# Substitutions in a minibinder against a 20 kDa chaperonin

A leucine in the target's last strand offers a binder two kinds of hold: a backbone to hydrogen-bond with and a nonpolar side chain to pack around. The target is the chloroplastic 20 kDa chaperonin from Heterotrichida.

Target sequence: MFSQFRKFTPLLNRVVIKRLDAPKKSAGGILLPESAEKDLQVGEVVSAGPGTHDDYGNFQEIGVKAGQKVLLPAYGGQAFEFQDQKYTIYKDSEILAVLE

The binder has 80 residues, with a short strand and a loop followed by three helices.

Starting sequence: SVRVFPVRLSRRQKRRLRRLLRMYRKADRKLNGLPDIEPGDAEMDREAAEAAEKIKDSPEQREWLRLIIRALEMLLEQNQ

Predicted structure:
């Protein structure tokens, strides 16, 4: 949950993701077996950048928005910590799927 | 529903995700009382049984499993 004091908004085609760890017993989290963590991760979009321009100069809005659950590769992204919480920044091109 | 992105997967990533997909399909079949027809080894069978047991009492988690299976199918299909 983001603090109401400020929002963290990435630039361009970047997306801030909070990875969903091992499930809290039936508590709203997404369950992946521990054996899958080496190959696949699930995360929740915390904040998404506005988008980028394509080769024709047209603005392309980013394809995800805050609150969506996304499928991610096990590797990649740039990890950072903020207020004792771990987040990861990905490019939108690194996101595999939106789970709706 | 699932929306996949046009990403390119390496050969190693494809191999790993195909194995994961087989394991998840085994788990889903077990949860639905279906025969185990997915190819795999004894380790994969144990992983599938553990996954099924952990989520058997959660309809929400069972639906997430189906969504992830569908996502993997679509990703691997576009990355042949």
């Amino acid at each position: 949950m983001f603090s109401q004091f400020r929002k963290f908004t990435p630039l361009l085609n970047r997306v801030v993701i909070k990875r969903l760890d091992a499930p809290k017993k039936s508590a709203g989290g997404i369950l992946l077996p521990e054996s899958a963590e080496k190959d696949l991760q699930v995360g929740e979009v915390v904040s998404a950048g506005p988008g980028t321009h394509d080769d024709y100069g047209n603005f392309q809005e980013i394809g995800v928005k805050a609150g969506q659950k996304v499928l991610l590769p096990a590797y990649g992204g740039q990890a950072f910590e903020f207020q004792d919480q771990k987040y990861t920044i990905y490019k939108d091109s690194e996101i595999l799927a939106v789970l709706e | 529903s699932v929306r996949v992105f046009p990403v390119r997967l390496s050969r190693r990533q494809k191999r790993r995700l195909r194995r994961l997909l087989r394991m998840y399909r085994k788990a889903d079949r077990k949860l639905n009382g279906l025969p185990d027809i997915e190819p795999g080894d004894a380790e994969m069978d144990r992983e599938a049984a553990e996954a099924a047991e952990k989520i058997k009492d959660s309809p929400e988690q069972r639906e997430w499993l189906r969504l992830i299976i569908r996502a993997l199918e679509m990703l691997l299909e576009q990355n042949q």

All structures and binding effects described here are computed predictions, not laboratory measurements. Each variant is made from the best design so far, called the current lead, and compared with it. Substitutions are always in the binder.

## 1. F5Y

Binder F5, in the loop after the strand, lies against target I95, L96, A97 and V98 and shares a backbone hydrogen bond with L96. What happens when its ring gains a hydroxyl?

Result: The substitution is predicted to be damaging and is set aside. The model cannot place this binder reliably, so no contacts explain the loss. A polar tip may suit this largely nonpolar patch poorly.

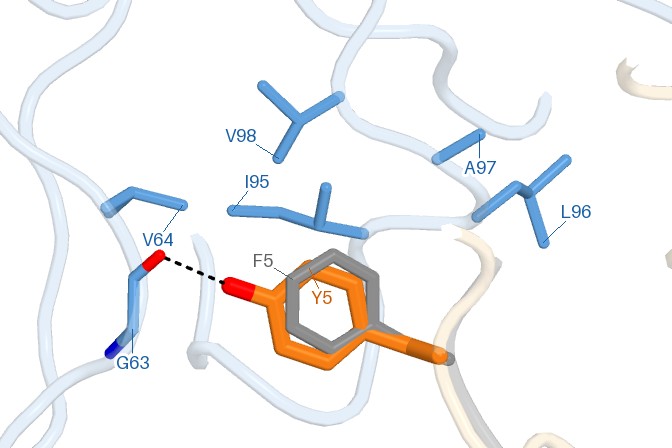
F5Y, with the old side chain in gray, the new one in orange, and target G63, V64 and I95 to V98 in blue. Dashes in these pictures mark polar contacts in a single prediction; only those that persist from model to model count as bonds in the text.

## 2. F5M

How does flexible methionine compare with the F5 ring against target I95 to V98?

Result: The variant is superior by the score and becomes the current lead. M5 keeps the backbone bond and the contacts with target I95, L96 and A97, exchanging V98 for G63. It may adapt more easily to the patch in this design.

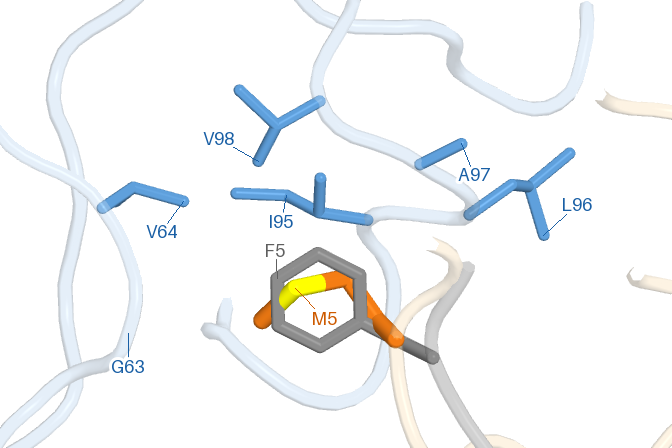
F5M beside target G63, V64 and I95 to V98.

## 3. W64N and I68M

In the binder's third helix, W64 contacts target I30, K69 and L99, while I68 grazes L32, L40, V42 and L99. What do asparagine and methionine do in their places?

Result: By the model, binding is less likely, and the lead stands. N64 retains only target I30 and adds a hydrogen bond to the G29 backbone, while M68 meets I30 and L71. Contacts shift elsewhere too. A small polar residue may cover I30 poorly, but either substitution could be responsible.

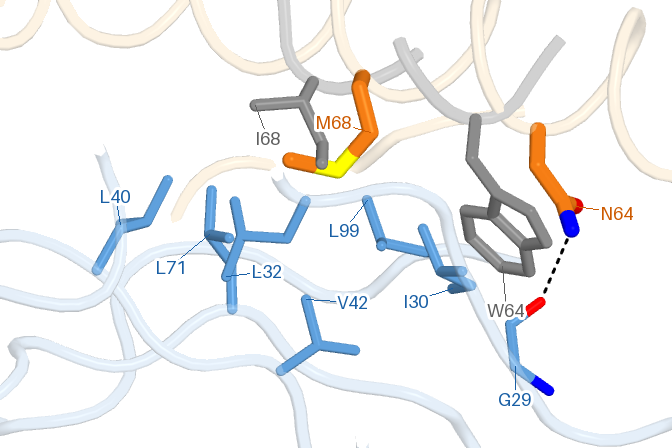
W64N and I68M among target G29, I30, L32, L40, V42, L71 and L99.

## 4. R16Y and W64F

Binder R16, in the first helix, forms a salt bridge with target D39, and W64 rests on target I30, K69 and L99. How do tyrosine at 16 and phenylalanine at 64 fare?

Result: The pair is far inferior by the score and is dropped. No dependable complex emerges. Neutral tyrosine cannot form the salt bridge, a plausible cost that cannot be separated from the smaller ring at 64.

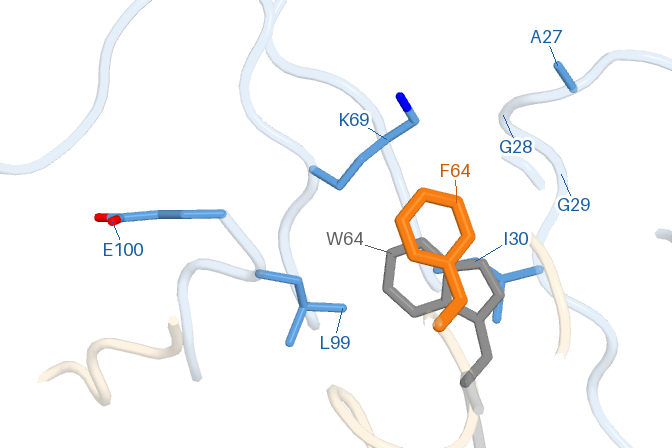
W64F near target A27 to I30, K69, L99 and E100.

## 5. L17V and L72F

Binder L17 and L72 touch target L40 from the first and third helices. What follows when the former shrinks and the latter grows?

Result: The combination is predicted to be severely damaging, and the lead is unchanged. The binder's placement becomes uncertain. Valine might leave a gap or phenylalanine might crowd L40, but there are no contacts to confirm either idea.

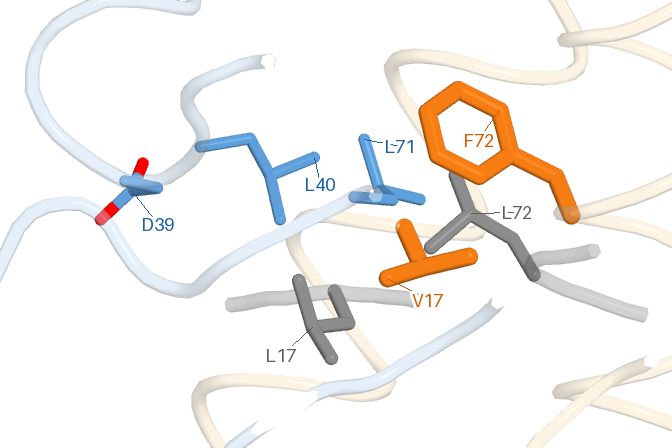
L17V and L72F around target D39, L40 and L71.

## 6. A51Y

Binder A51, in the second helix, touches target P33. What is the effect of replacing its methyl group with a tyrosine side chain?

Result: The variant is more likely to bind, by the model, and Y51 is carried forward. It lies along target L31, L32 and P33 and hydrogen-bonds to the L31 backbone. Tyrosine probably suits this loop because it can both cover nonpolar side chains and satisfy an exposed backbone group.

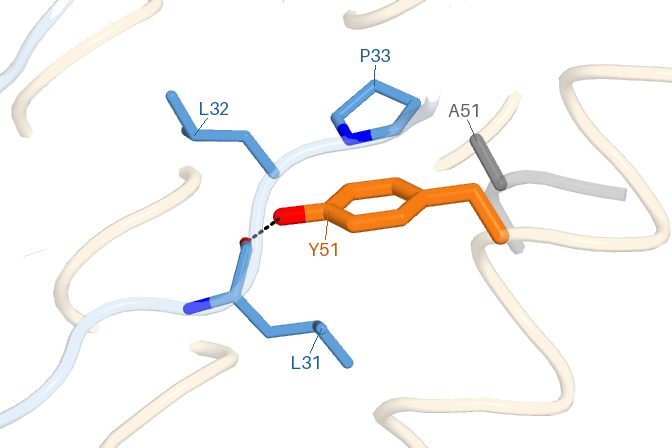
A51Y with target L31, L32 and P33.

## 7. L17F and E63R

Binder L17 contacts target L40, whereas E63, in the third helix, has no lasting partner on the target. What comes of a ring at 17 and a reversed charge at 63?

Result: Together they are predicted to be advantageous, and both join the lead. F17 spans target L40 and L96, and R63 hydrogen-bonds to the backbone of target E100. Binder Y24 gains target A36 and binder E47 gains P33 and E34, though binder L72 leaves L40. Fuller packing and a positive charge near the target's acidic end could each contribute.

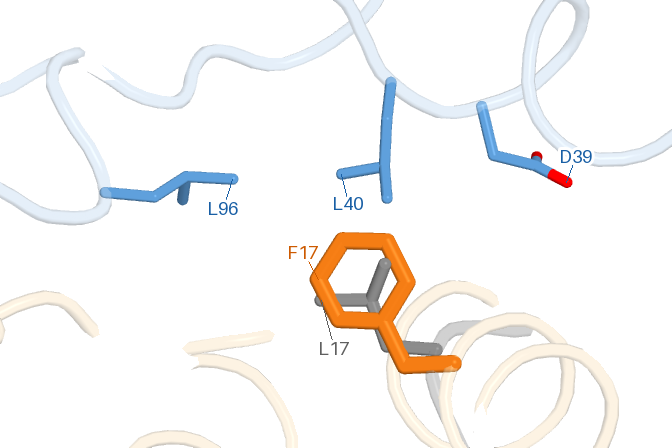
L17F next to target D39, L40 and L96.

## 8. S1H and R16K

Binder S1 pairs its backbone with target E100, and R16 pairs its charge with target D39. How do histidine and lysine compare?

Result: The variant is inferior by the score and is not kept. Both interactions survive, although binder E47 loses its hydrogen bond to the backbone of target E34. Contacts at the substituted positions do not explain the decline.

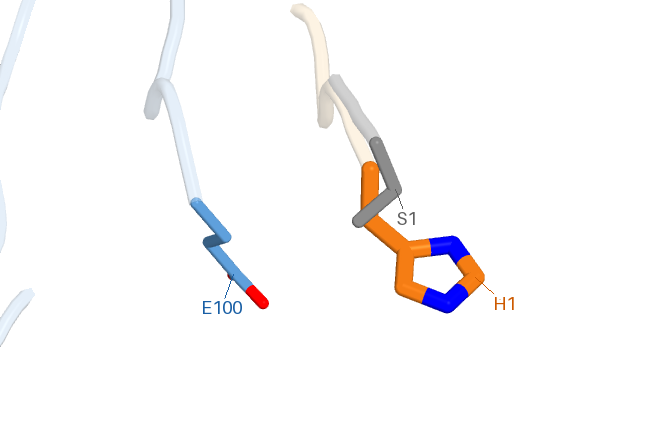
S1H alongside target E100.

## 9. R16K and L75F

Binder L75, in the third helix, sits against target L96. What if it becomes phenylalanine while lysine replaces R16 opposite target D39?

Result: The model makes binding far less likely, so the lead stays. K16 holds the salt bridge, F75 touches target L96 and A97, and other packing appears, but binder E47 again loses its bond to target E34. Added contacts evidently need not improve a design. The ring may crowd the area around L96, although its effect is not isolated.

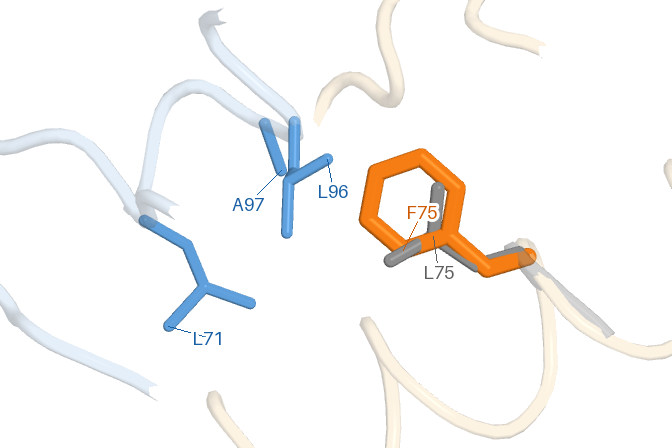
L75F near target L71, L96 and A97.

## 10. M5F

In the current lead, M5 touches target I95 and L96 and bonds to the L96 backbone. What does a return to phenylalanine do?

Result: It is predicted to be tolerated, with little change, and M5 remains. F5 keeps those interactions and also reaches target G63, V64, A97 and V98. Methionine's earlier advantage seems to depend on the surrounding design.

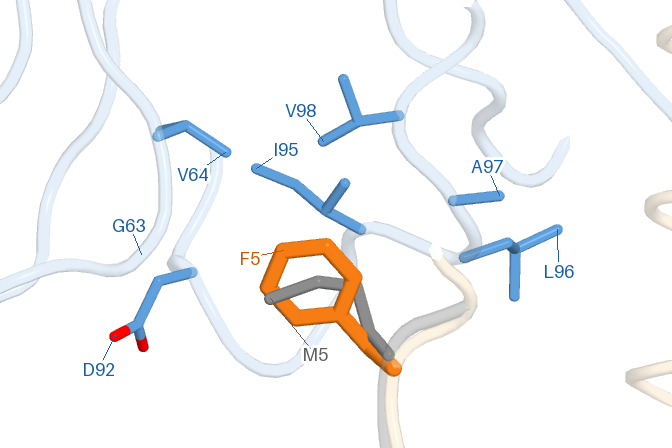
M5F among target G63, V64, D92 and I95 to V98.

## 11. M5L

How does branched leucine fare where M5 meets target I95 and L96?

Result: The two are about level by the score, and the lead keeps methionine. L5 makes the same contacts, and binder V7 picks up target L96. Several sizeable nonpolar side chains appear to serve here.

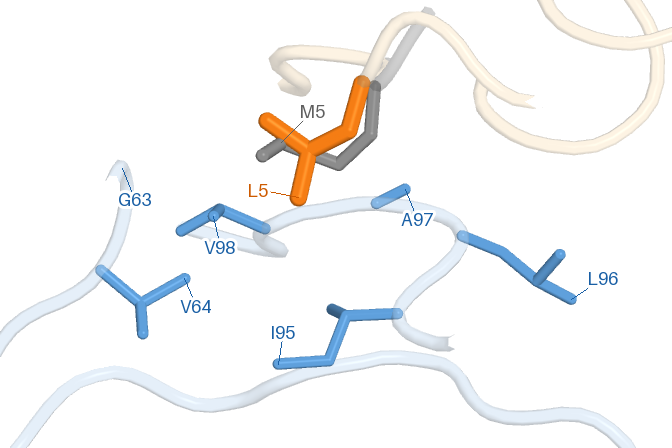
M5L beside target G63, V64 and I95 to V98.

## 12. W64Y

Binder W64 covers target I30, K69 and L99. What changes with the smaller ring of tyrosine?

Result: Binding is about as likely, by the model, and W64 stays. Y64 touches only target I30, while binder L67 takes up L99, perhaps compensating for the lost coverage.

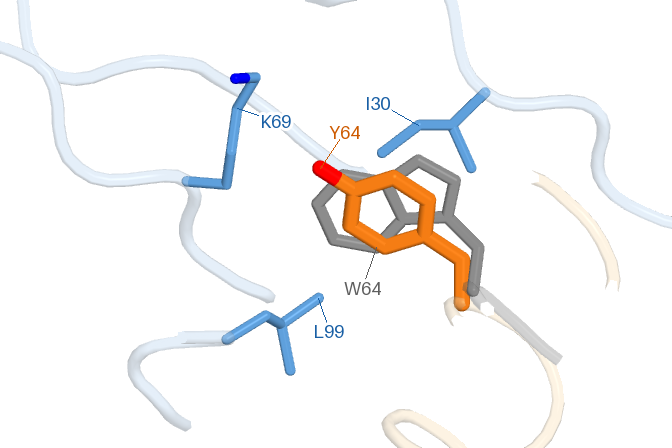
W64Y with target I30, K69 and L99.

## 13. M5Y and M23T

Binder M5 lies on target I95 and L96, and M23, in the first helix, lies on target P33. What do tyrosine at 5 and threonine at 23 bring?

Result: The pair is predicted to be damaging and is discarded. Y5 adds target V98 and a hydrogen bond to the G63 backbone, but T23 makes no stable contact. Binder Y24 also loses target A36, and binder K54 loses L31. A looser hold around P33 may matter, though tyrosine at 5 was also unfavorable alone in variant 1.

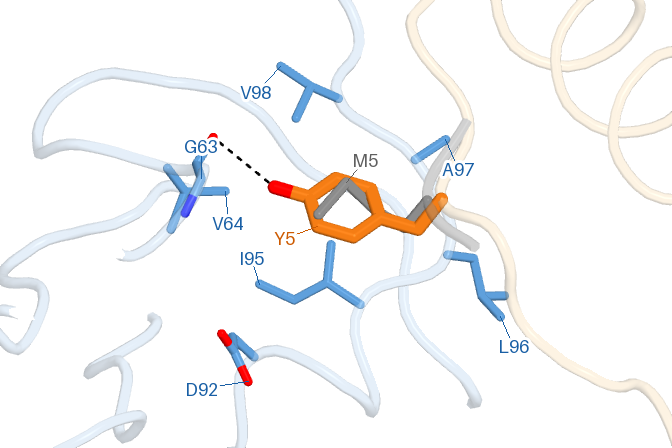
M5Y near target G63, V64, D92 and I95 to V98.

## 14. S1N and W64I

Binder S1 bonds to the backbone of target E100, and W64 meets target I30, K69 and L99. How does the design respond to asparagine at 1 and isoleucine at 64?

Result: The score is essentially unchanged, and neither is adopted. N1 preserves the backbone bond, which needs no particular side chain. I64 keeps only target I30, and binder L67 again reaches L99. An aromatic ring at 64 thus looks dispensable.

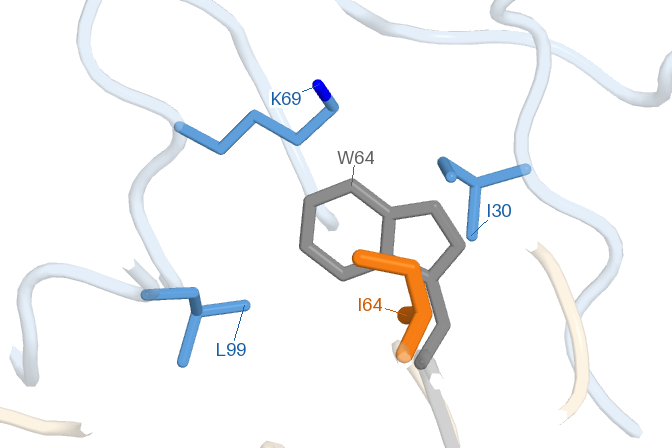
W64I facing target I30, K69 and L99.

## 15. R3A

In the binder's strand, R3 hydrogen-bonds to the backbone of target G63, and both packs and pairs backbones with V98. What happens when it is trimmed to alanine?

Result: The substitution is predicted to be tolerated, without a gain, so R3 stays. A3 keeps only the backbone pairing. Binder S1 and R63 lose their bonds to target E100, and binder V2 leaves L99, while binder W64 gains E100. The pairing with V98 may matter more than contacts at the strand's tip.

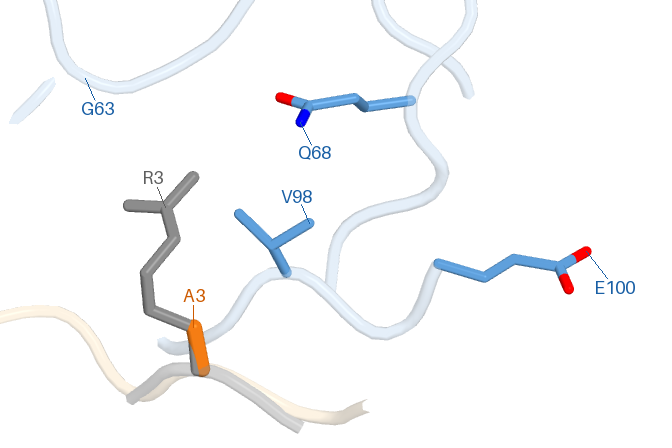
R3A with target G63, Q68, V98 and E100.

## 16. L20I

Binder L20, in the first helix, contacts target S35, A36 and L40. What is the effect of isoleucine, which branches closer to the backbone?

Result: This variant is superior by the score and takes the lead. I20 touches target A36, D39 and L40. Binder Q61 gains target I30, and binder W64 gains the target's L20 and V42. The altered shape may let the helices settle more snugly.

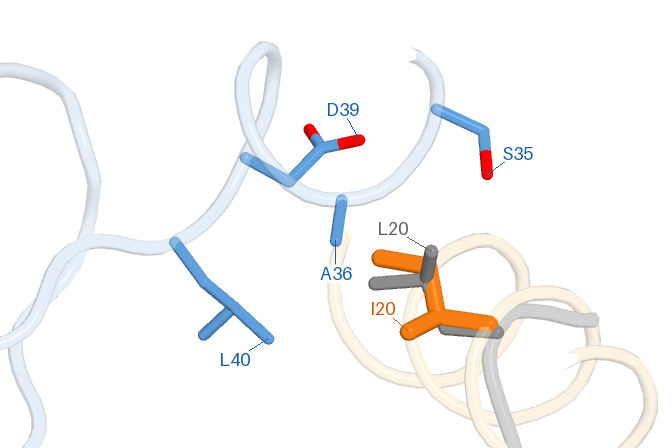
L20I beside target S35, A36, D39 and L40.

## The best design and what the target wants

Variant 16 is the best overall. It carries F5M, L17F, L20I, A51Y and E63R, is far superior to the start by the score, and has a confidently predicted interface.

Final sequence: SVRVMPVRLSRRQKRRFRRILRMYRKADRKLNGLPDIEPGDAEMDREAAEYAEKIKDSPEQRRWLRLIIRALEMLLEQNQ

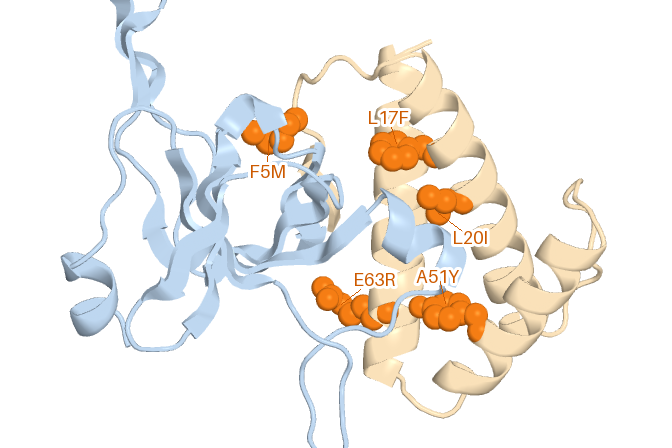
The final complex, with the target in pale blue, the binder in pale orange and side chains that differ from the start as orange spheres.

The predictions favor a binder that pairs its backbone with target L96 and V98 and places a sizeable nonpolar residue at position 5, whether methionine, leucine or phenylalanine. Along the target loop from L31 to P33, they favor tyrosine at 51, which supplies both packing and a hydrogen bond. Around target L40 they favor isoleucine at 20 and phenylalanine at 17, the latter tested only together with arginine at 63, near target E100. Position 64 can cover target I30 with tryptophan, tyrosine or isoleucine, and the arginine side chain at 3 appears optional.

The predictions argue against tyrosine at 5. They also support keeping binder R16 opposite target D39, since every variant that replaces it does worse, though each carries a second substitution. The same caution applies to the other changes to avoid, all seen only in pairs: shorter side chains at 17 or 23, asparagine at 64 with methionine at 68, and phenylalanine in place of the leucines at 72 or 75.